# Redesigning a minibinder against a Dysgonomonas DUF2314 protein

The target was a DUF2314 domain-containing protein from Dysgonomonas.

Target sequence: MNKNILILFSLITLSLISCNNKSKNDDPVILVTENDNEINTAINKARFAFGQFEKAFIENQETNAYSYFSIKEGFPTKDGGVEHMWVSELTYDGTNFTGVLVNDPQYDTKVQYGDTVTVDKDRISDWTYFENSSNLTYGGYTVRVFVDRMSDNEKAAFLRESGYEFAPLSE

Starting binder: MSEEDKAWEEVKKILENNPDPPSKVKKVMRILMELKSVKLLEKIIEYLKENGDDDEIEEVVEEIIKVWEILKEIMR

This is the structural model for those sequences.
């Protein structure tokens, strides 16, 4: 039995537990989003381009060309902040998307993991979908900002290990 | 079947059918990034603890750890 493997599993388990139990009061993500001009610009671009997401979702019903449709929404917190979390498992009634919250809130919100959520268009902060034939991800306006902020070495390692590849953004 | 359940079934196929640990890591990580689910990661770790050999587990788990902090930023 390799003792190093047992140690690695223990470290991963502790990290995952610690991540799920973080304090809600000191989230740098809330501060960065609210005071981060580059992220706020990306959010505005995602909202402006949301028609692309809607069109792809509708086309997919006949083509099955895409997978993993997700919308990021900013949910209000009790302290007056915002927590951005992903909604997946989407259905569309022609006006509204409804889906399932796929993140655990770190702050005091009215939603929890697994809740059914009707997406508030005024709170959309990002979106992504995956094209099956090209293996490219569309959207991800805020995701691209976070990736671009990595050092060259971190970015290269991330892209190599994740296989994450972006399609060009439409203008 | 939920997208998470479908993703988990696909991940199991990747882990079972690919002999090359770096290729396994890349394919699995792509699904994690698209699904944005920490619970899928927990399932992967538990599966590997029960079904992987020592060398494969060490390589896959070590590569996931390298990118974990970055994943948390993207999944927020």
């Amino acid at each position: 039995m390799n003792k190093n493997i047992l140690i690695l599993f223990s470290l991963i388990t502790l990290s995952l537990i610690s991540c799920n139990n973080k304090s809600k009061n000191d989230d740098p993500v809330i501060l960065v989003t609210e005071n981060d001009n580059e992220i706020n610009t990306a959010i505005n671009k995602a909202r402006f381009a949301f028609g692309q997401f809607e069109k792809a979702f509708i086309e997919n019903q006949e083509t099955n060309a895409y997978s993993y449709f997700s919308i990021k929404e900013g949910f209000p917190t009790k302290d007056g902040g915002v927590e951005h979390m992903w909604v997946s498992e989407l259905t569309y009634d022609g006006t509204n998307f409804t889906g399932v919250l796929v993140n655990d809130p770190q702050y005091d919100t009215k939603v929890q993991y697994g809740d059914t959520v009707t997406v508030d268009k005024d709170r959309i902060s990002d979106w992504t979908y995956f094209e099956n034939s090209s293996n490219l991800t569309y959207g991800g306006y805020t995701v691209r900002v976070f990736v671009d902020r990595m050092s060259d070495n971190e970015k290269a390692a991330f892209l190599r290990e994740s296989g994450y590849e972006f399609a060009p953004l439409s203008e | 079947m939920s997208e998470e359940d479908k993703a988990w079934e696909e991940v199991k196929k990747i882990l079972e059918n690919n002999p090359d640990p770096p290729s396994k890591v890349k394919k699995v990580m792509r699904i994690l990034m698209e699904l944005k689910s920490v619970k899928l990661l927990e399932k992967i770790i538990e599966y590997l603890k029960e079904n992987g050999d020592d060398d494969e587990i060490e390589e896959v788990v070590e590569e996931i750890i390298k990118v974990w902090e970055i994943l948390k930023e993207i999944m927020r």

All structures and effects described here were computed, and none was measured in an experiment.

## Helix 1 and the target's Tyr68

The first step was A7T, in the binder's first helix, where Ala7 only grazed the target's Tyr68. This binder was predicted to bind about as strongly as the starting design, which remained the current lead. Threonine grazed the same ring, while hydrogen bonds from the binder's Glu3 and Trp68 dropped away. The slightly larger side chain seemed to be tolerated without adding anything.

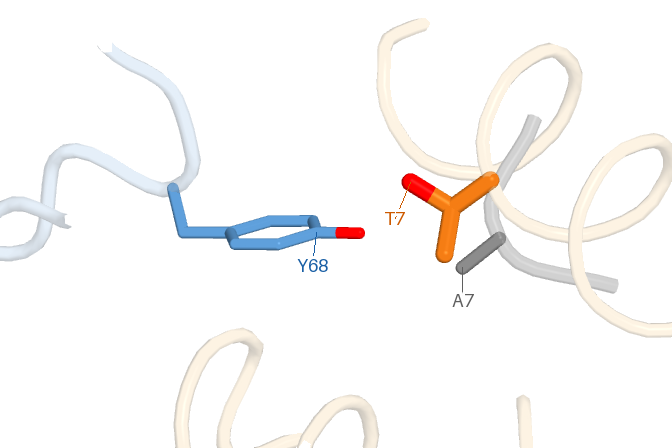
A7T beside the target's Tyr68, with the old side chain in gray, the new one in orange and target residues in blue. Here and below, any dashes link polar atoms that lie close in one sampled model; a bond that most other predictions lack is treated as absent in the text.

Next came E10P, replacing a glutamate that also just brushed the target's Tyr68. The variant's predicted affinity sank below that of the current lead, and it was dropped. It could not be placed reliably on the target, so its contacts were unknown. Proline lacks the backbone NH that holds a helix together, and it may have distorted helix 1.

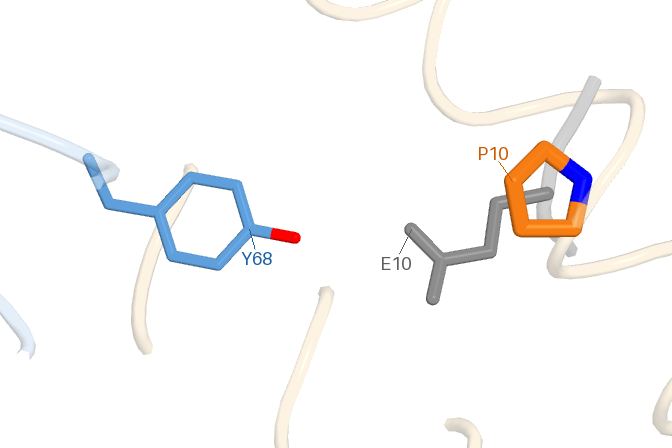
E10P near the target's Tyr68.

## Helix 4 and the loop before it

D55H/M75I combined two replacements. The binder's Asp55, in a loop, had no lasting contact with the target, while Met75 in helix 4 hydrogen-bonded through its backbone to the target's Asn103. Introducing the pair left predicted binding about level, and the lead stayed as it was.

His55 made no lasting contact either. The binder shifted, and the backbone of Ile75 bonded to the target's Trp86 instead. New contacts with the target's Tyr113 and Phe158 may have offset those lost along its N-terminal stretch.

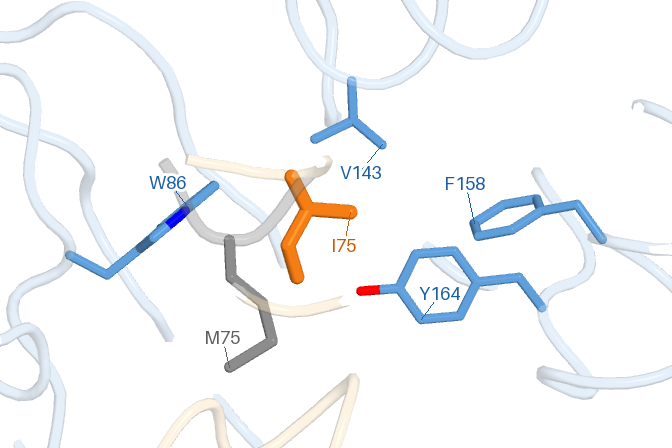
M75I with the target's Trp86, Val143, Phe158 and Tyr164.

## The turn into helix 3

S37N changed a serine in the loop after the binder's second helix, a residue with no consistent partner on the target. With this replacement, the predictions had the current lead outperformed, and the variant took its place. Asn37 lay against the target's Val102 and Tyr113 and formed a hydrogen bond to that tyrosine. Asparagine reaches farther than serine, and its amide can both donate and accept hydrogen bonds, which probably let an idle position join the interface.

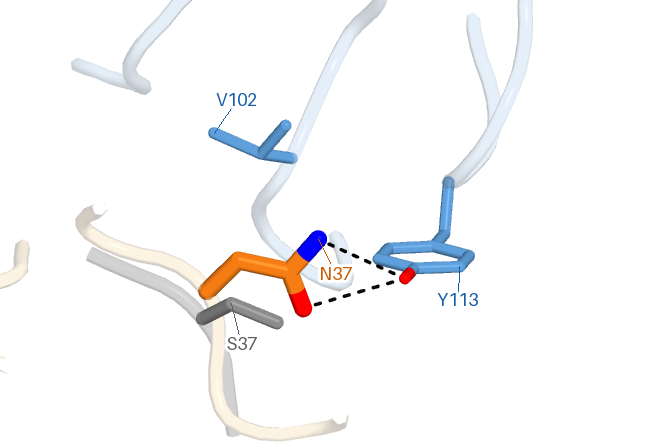
S37N with the target's Val102 and Tyr113.

Two residues along, K39R replaced a helix 3 lysine that rested on the target's Tyr113. This binder was computed to bind more strongly than the current lead and was carried forward.

Arg39 kept the tyrosine contact and added a salt bridge to the target's Asp104. Nearby, the backbones of the binder's Leu35 and Val38 gained hydrogen bonds to the target's Ser88 and Val102. A long, positive side chain suits an aromatic ring with an acid beside it, so the charge pair plausibly helped, though the better seating of the whole turn may have mattered too.

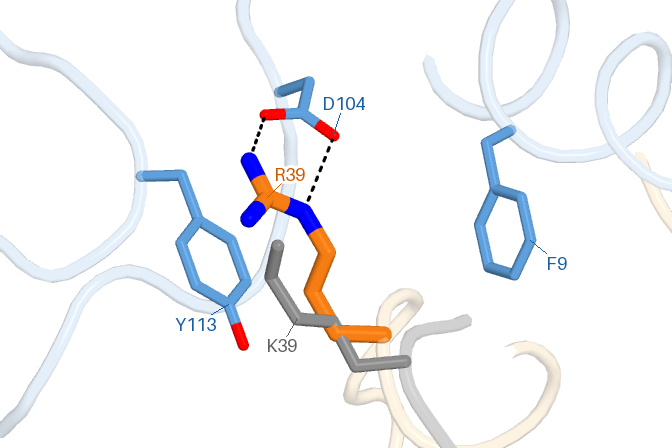
K39R with the target's Phe9, Asp104 and Tyr113.

## Along helix 4

E69F put an aromatic ring in place of the binder's Glu69, which had no persistent target contact. The variant's modelled affinity fell below the lead's, so it was set aside. Phe69 found no steady partner, and contacts elsewhere disappeared, including the backbone bond between the binder's Val38 and the target's Val102. A hydrophobic ring offers little without a surface to cover, and the harm was probably indirect.

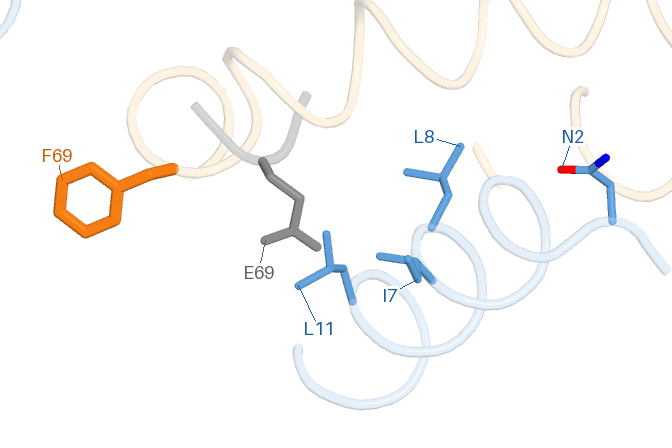
E69F with the target's Asn2, Ile7, Leu8 and Leu11.

E73P came near the end of the same helix, where Glu73 lightly touched the target's Phe146. Introducing it raised predicted binding, and the variant became the current lead. Pro73 made no stable contact, and the backbone bonds from the binder's Leu35 and Val38 were lost, so the contacts did not explain the gain. A proline this close to the chain's end may simply have had little helix left to disturb.

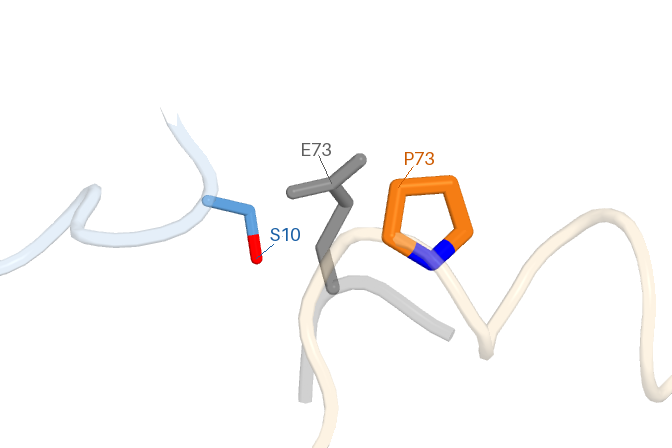
E73P with the target's Ser10, the old binder overlaid on the new pose.

## Helix 2 and the turn that follows

The next step was K26Y/N37D. The binder's Lys26 lay against the target's Ser162 and Gly163, while Asn37 touched Val102 and hydrogen-bonded to Tyr113. With both replacements in place, the current lead was still expected to be the better binder, and it was kept.

Tyr26 and Asp37 preserved those contacts, leaving no obvious cause. Together, though, they removed a positive charge and added a negative one, near target regions containing Glu161 and Asp104. Less favorable electrostatics was a reasonable guess, but neither replacement could be blamed individually.

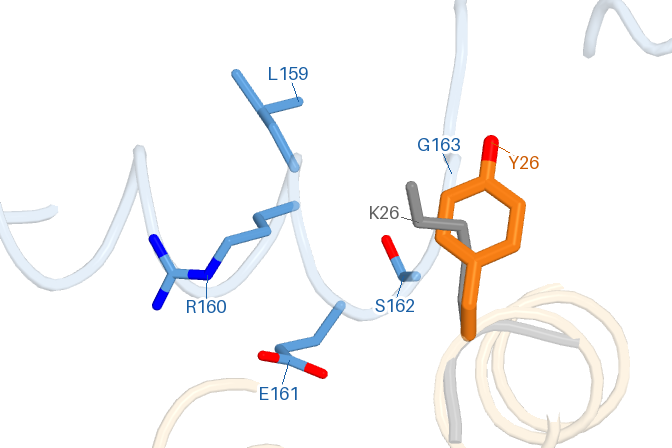
K26Y with the target's Leu159, Arg160, Glu161, Ser162 and Gly163, the old binder overlaid on the new pose.

K24M/V38T changed the binder's Lys24, which had no regular target contact, and Val38, which skimmed the target's Val102. This binder was predicted to bind more strongly than the lead, and both replacements were retained.

Met24 stayed out of the interface, and Thr38 skimmed the target's Val102 and Asp104. Farther away, the binder's Pro73 met the target's Pro28, and the backbone of Met75 bonded to the target's Trp86. Threonine keeps valine's shape while adding a hydroxyl, which might suit an acidic neighbor, but the credit could not be divided between the two changes.

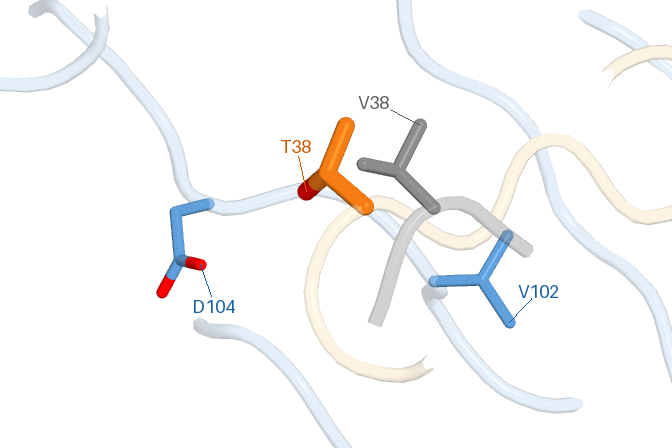
V38T with the target's Val102 and Asp104.

## The C-terminal end and the target's Phe158

L71Y/R76M altered two residues already at the interface. The binder's Leu71 sat on the target's Ala157 and Phe158. Its terminal Arg76 touched the target's Val29 and Gln106, hydrogen-bonded to the backbone of Asp104 and used its own backbone to bond to the target's Lys72. The variant's computed affinity rose above that of the current lead, which it replaced.

Tyr71 nestled against the target's Met150, Phe158 and Glu161, with hydrogen bonds to Glu161 and the backbone of Phe158. Met76 kept only the backbone bond to Lys72, while the binder's Ile74 and Met75 settled onto the target's Val143. Tyrosine fits a hydrophobic patch with a polar rim, since its ring covers the patch and its hydroxyl can bond at the edge. That made it the likelier contributor, although it was never tested alone.

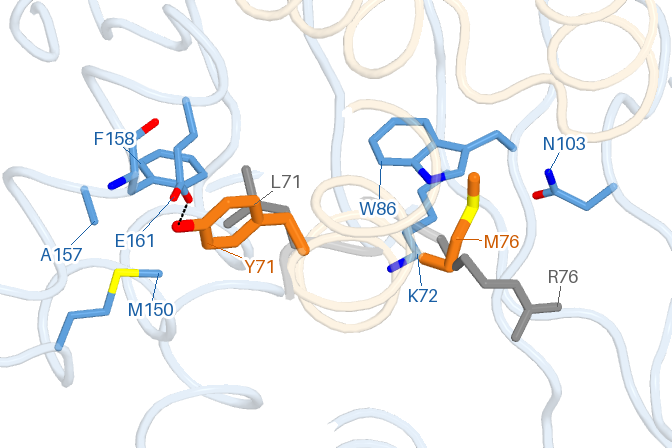
R76M and L71Y with the target's Lys72, Trp86, Asn103, Met150, Ala157, Phe158 and Glu161.

## Charged side chains on helices 2, 3 and 4

R39K restored the binder's original lysine where arginine had been pairing with the target's Asp104 and leaning on Tyr113. Introducing it left predicted binding essentially intact, and the lead kept Arg39. This time lysine made the salt bridge as well as the tyrosine contact. In this later design, either long positive side chain could apparently do the job, so the earlier gain was probably not due to chemistry unique to arginine.

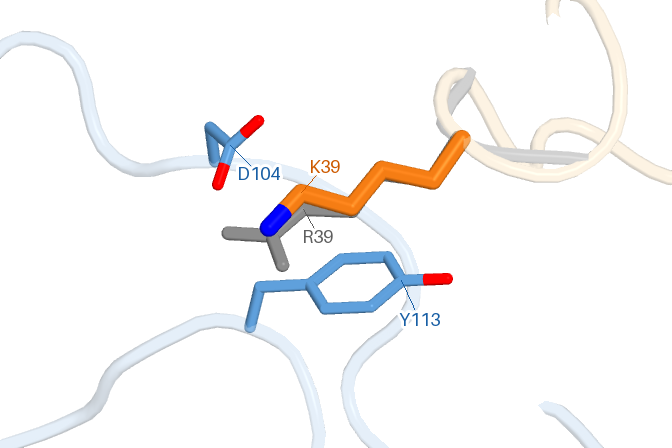
R39K with the target's Asp104 and Tyr113, the old binder overlaid on the new pose.

R30H replaced a well-connected residue in helix 2. Arg30 lay against the target's Phe130, Gly163 and Tyr164. It also hydrogen-bonded to Thr137 and the backbones of Asn135 and Gly163, and its own backbone bonded to that of Ser162. With histidine there, the current lead was roughly matched in predicted binding, and Arg30 stayed.

His30 preserved the packing and the backbone bond to Ser162 but lost the side-chain hydrogen bonds. Covering this aromatic patch seemed to matter more than arginine's polar network.

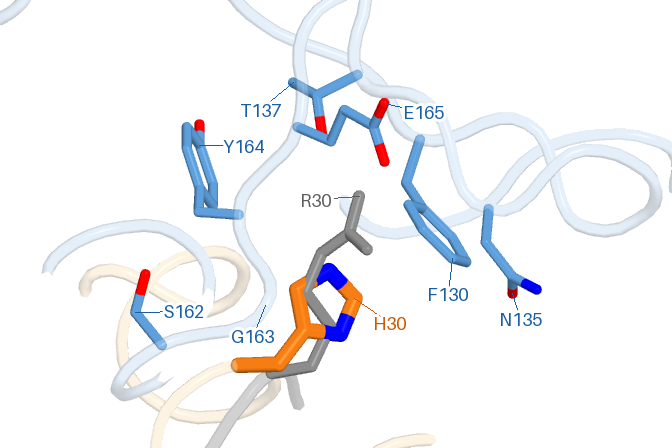
R30H with the target's Phe130, Asn135, Thr137, Ser162, Gly163, Tyr164 and Glu165.

K66E reversed the charge of a helix 4 residue that made no sustained contact with the target. This binder was modelled to bind about as strongly as the lead and was not adopted. Glu66 likewise stayed clear of the target, which probably explained why its charge mattered so little.

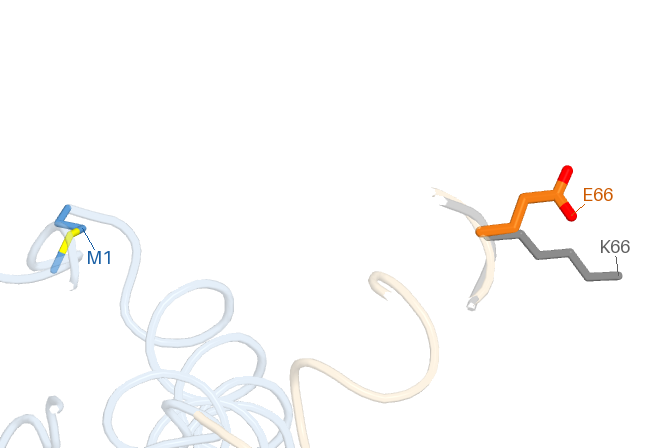
K66E with the target's Met1.

## Helix 1 revisited

A7I placed a bulkier residue at the binder's Ala7, still in glancing contact with the target's Tyr68. The variant's predicted affinity dropped below the lead's, and alanine was kept.

Ile7 touched the ring no more firmly, while the binder's Glu3 lost its packing on Tyr68 and its hydrogen bonds to the backbones of the target's Tyr68 and Phe69. Threonine, also branched, had been tolerated in the starting design. Isoleucine's extra bulk may therefore have been the problem, nudging helix 1 away from contacts it had gained since then.

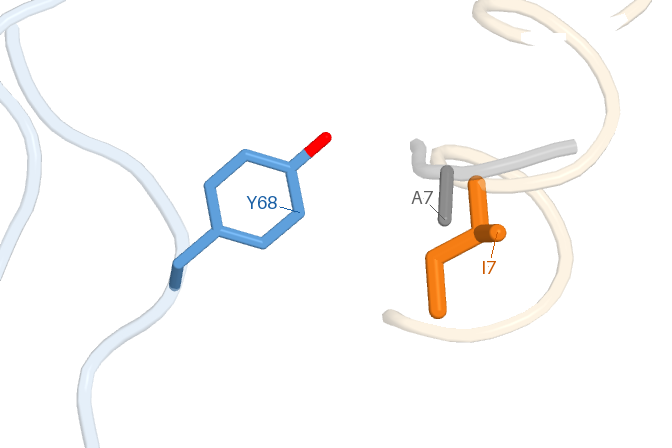
A7I beside the target's Tyr68.

E10P was then tried on the current lead, where Glu10 still only brushed the target's Tyr68. Introducing it lowered predicted binding sharply, and it was discarded. Pro10 remained at the edge of the ring, but the binder shifted, and its Glu3 lost contacts with the target's Tyr68, Phe69 and Glu89. Both attempts were consistent with proline disrupting the helix that positions Glu3.

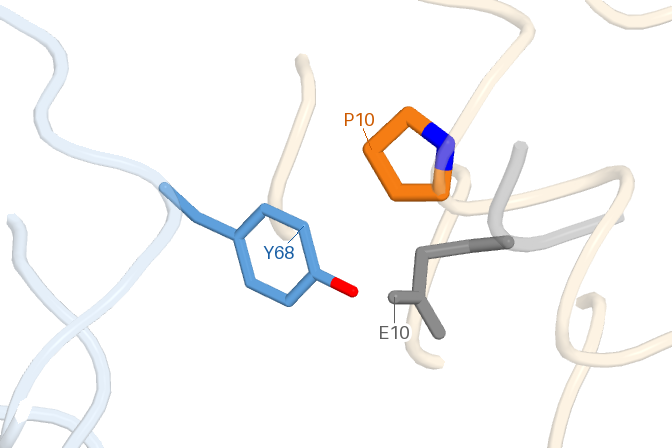
E10P near the target's Tyr68, the old binder overlaid on the new pose.

## What this target wants from a binder

The best design overall carried K24M/S37N/V38T/K39R/L71Y/E73P/R76M. It was predicted to bind far better than the starting design, with a confidently modelled interface.

Final binder: MSEEDKAWEEVKKILENNPDPPSMVKKVMRILMELKNTRLLEKIIEYLKENGDDDEIEEVVEEIIKVWEIYKPIMM

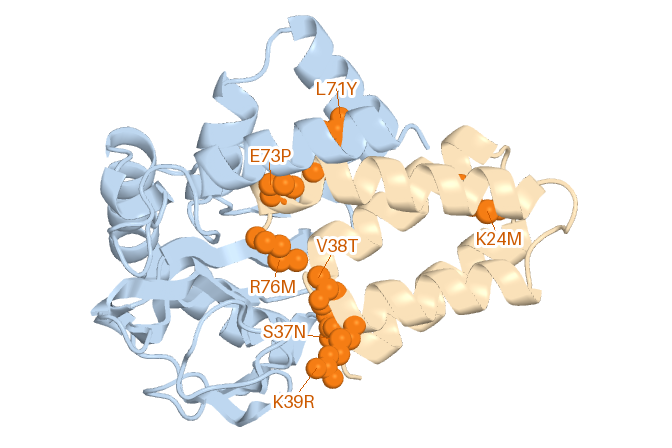
The final complex, with the target in pale blue, the binder in pale orange and side chains that differ from the start as orange spheres.

The predictions favored a binder whose helix 2 covered the target's aromatic surface. Arginine or histidine served at position 30, against the target's Phe130 and Tyr164. The binder's Met33, Glu34 and Lys36 were never varied, but reached the target's Phe158, Thr137 and Trp86, respectively.

In the following turn, the predictions favored asparagine at binder position 37, bonding to the target's Tyr113, and a long positive side chain at 39 that could reach Asp104. In helix 4, the preferred design had tyrosine at 71, spanning the target's Met150, Phe158 and Glu161, and hydrophobic residues at 74 and 75 over Val143. Helix 1 did best intact, with a small residue at 7 and with Glu3 bonded to the target's backbone at Tyr68 and Phe69.

The computed results argued against proline at binder position 10, isoleucine at 7, phenylalanine at 69 and the K26Y/N37D combination. Proline was nevertheless favored at 73, near the chain's end, and position 66 accepted either charge.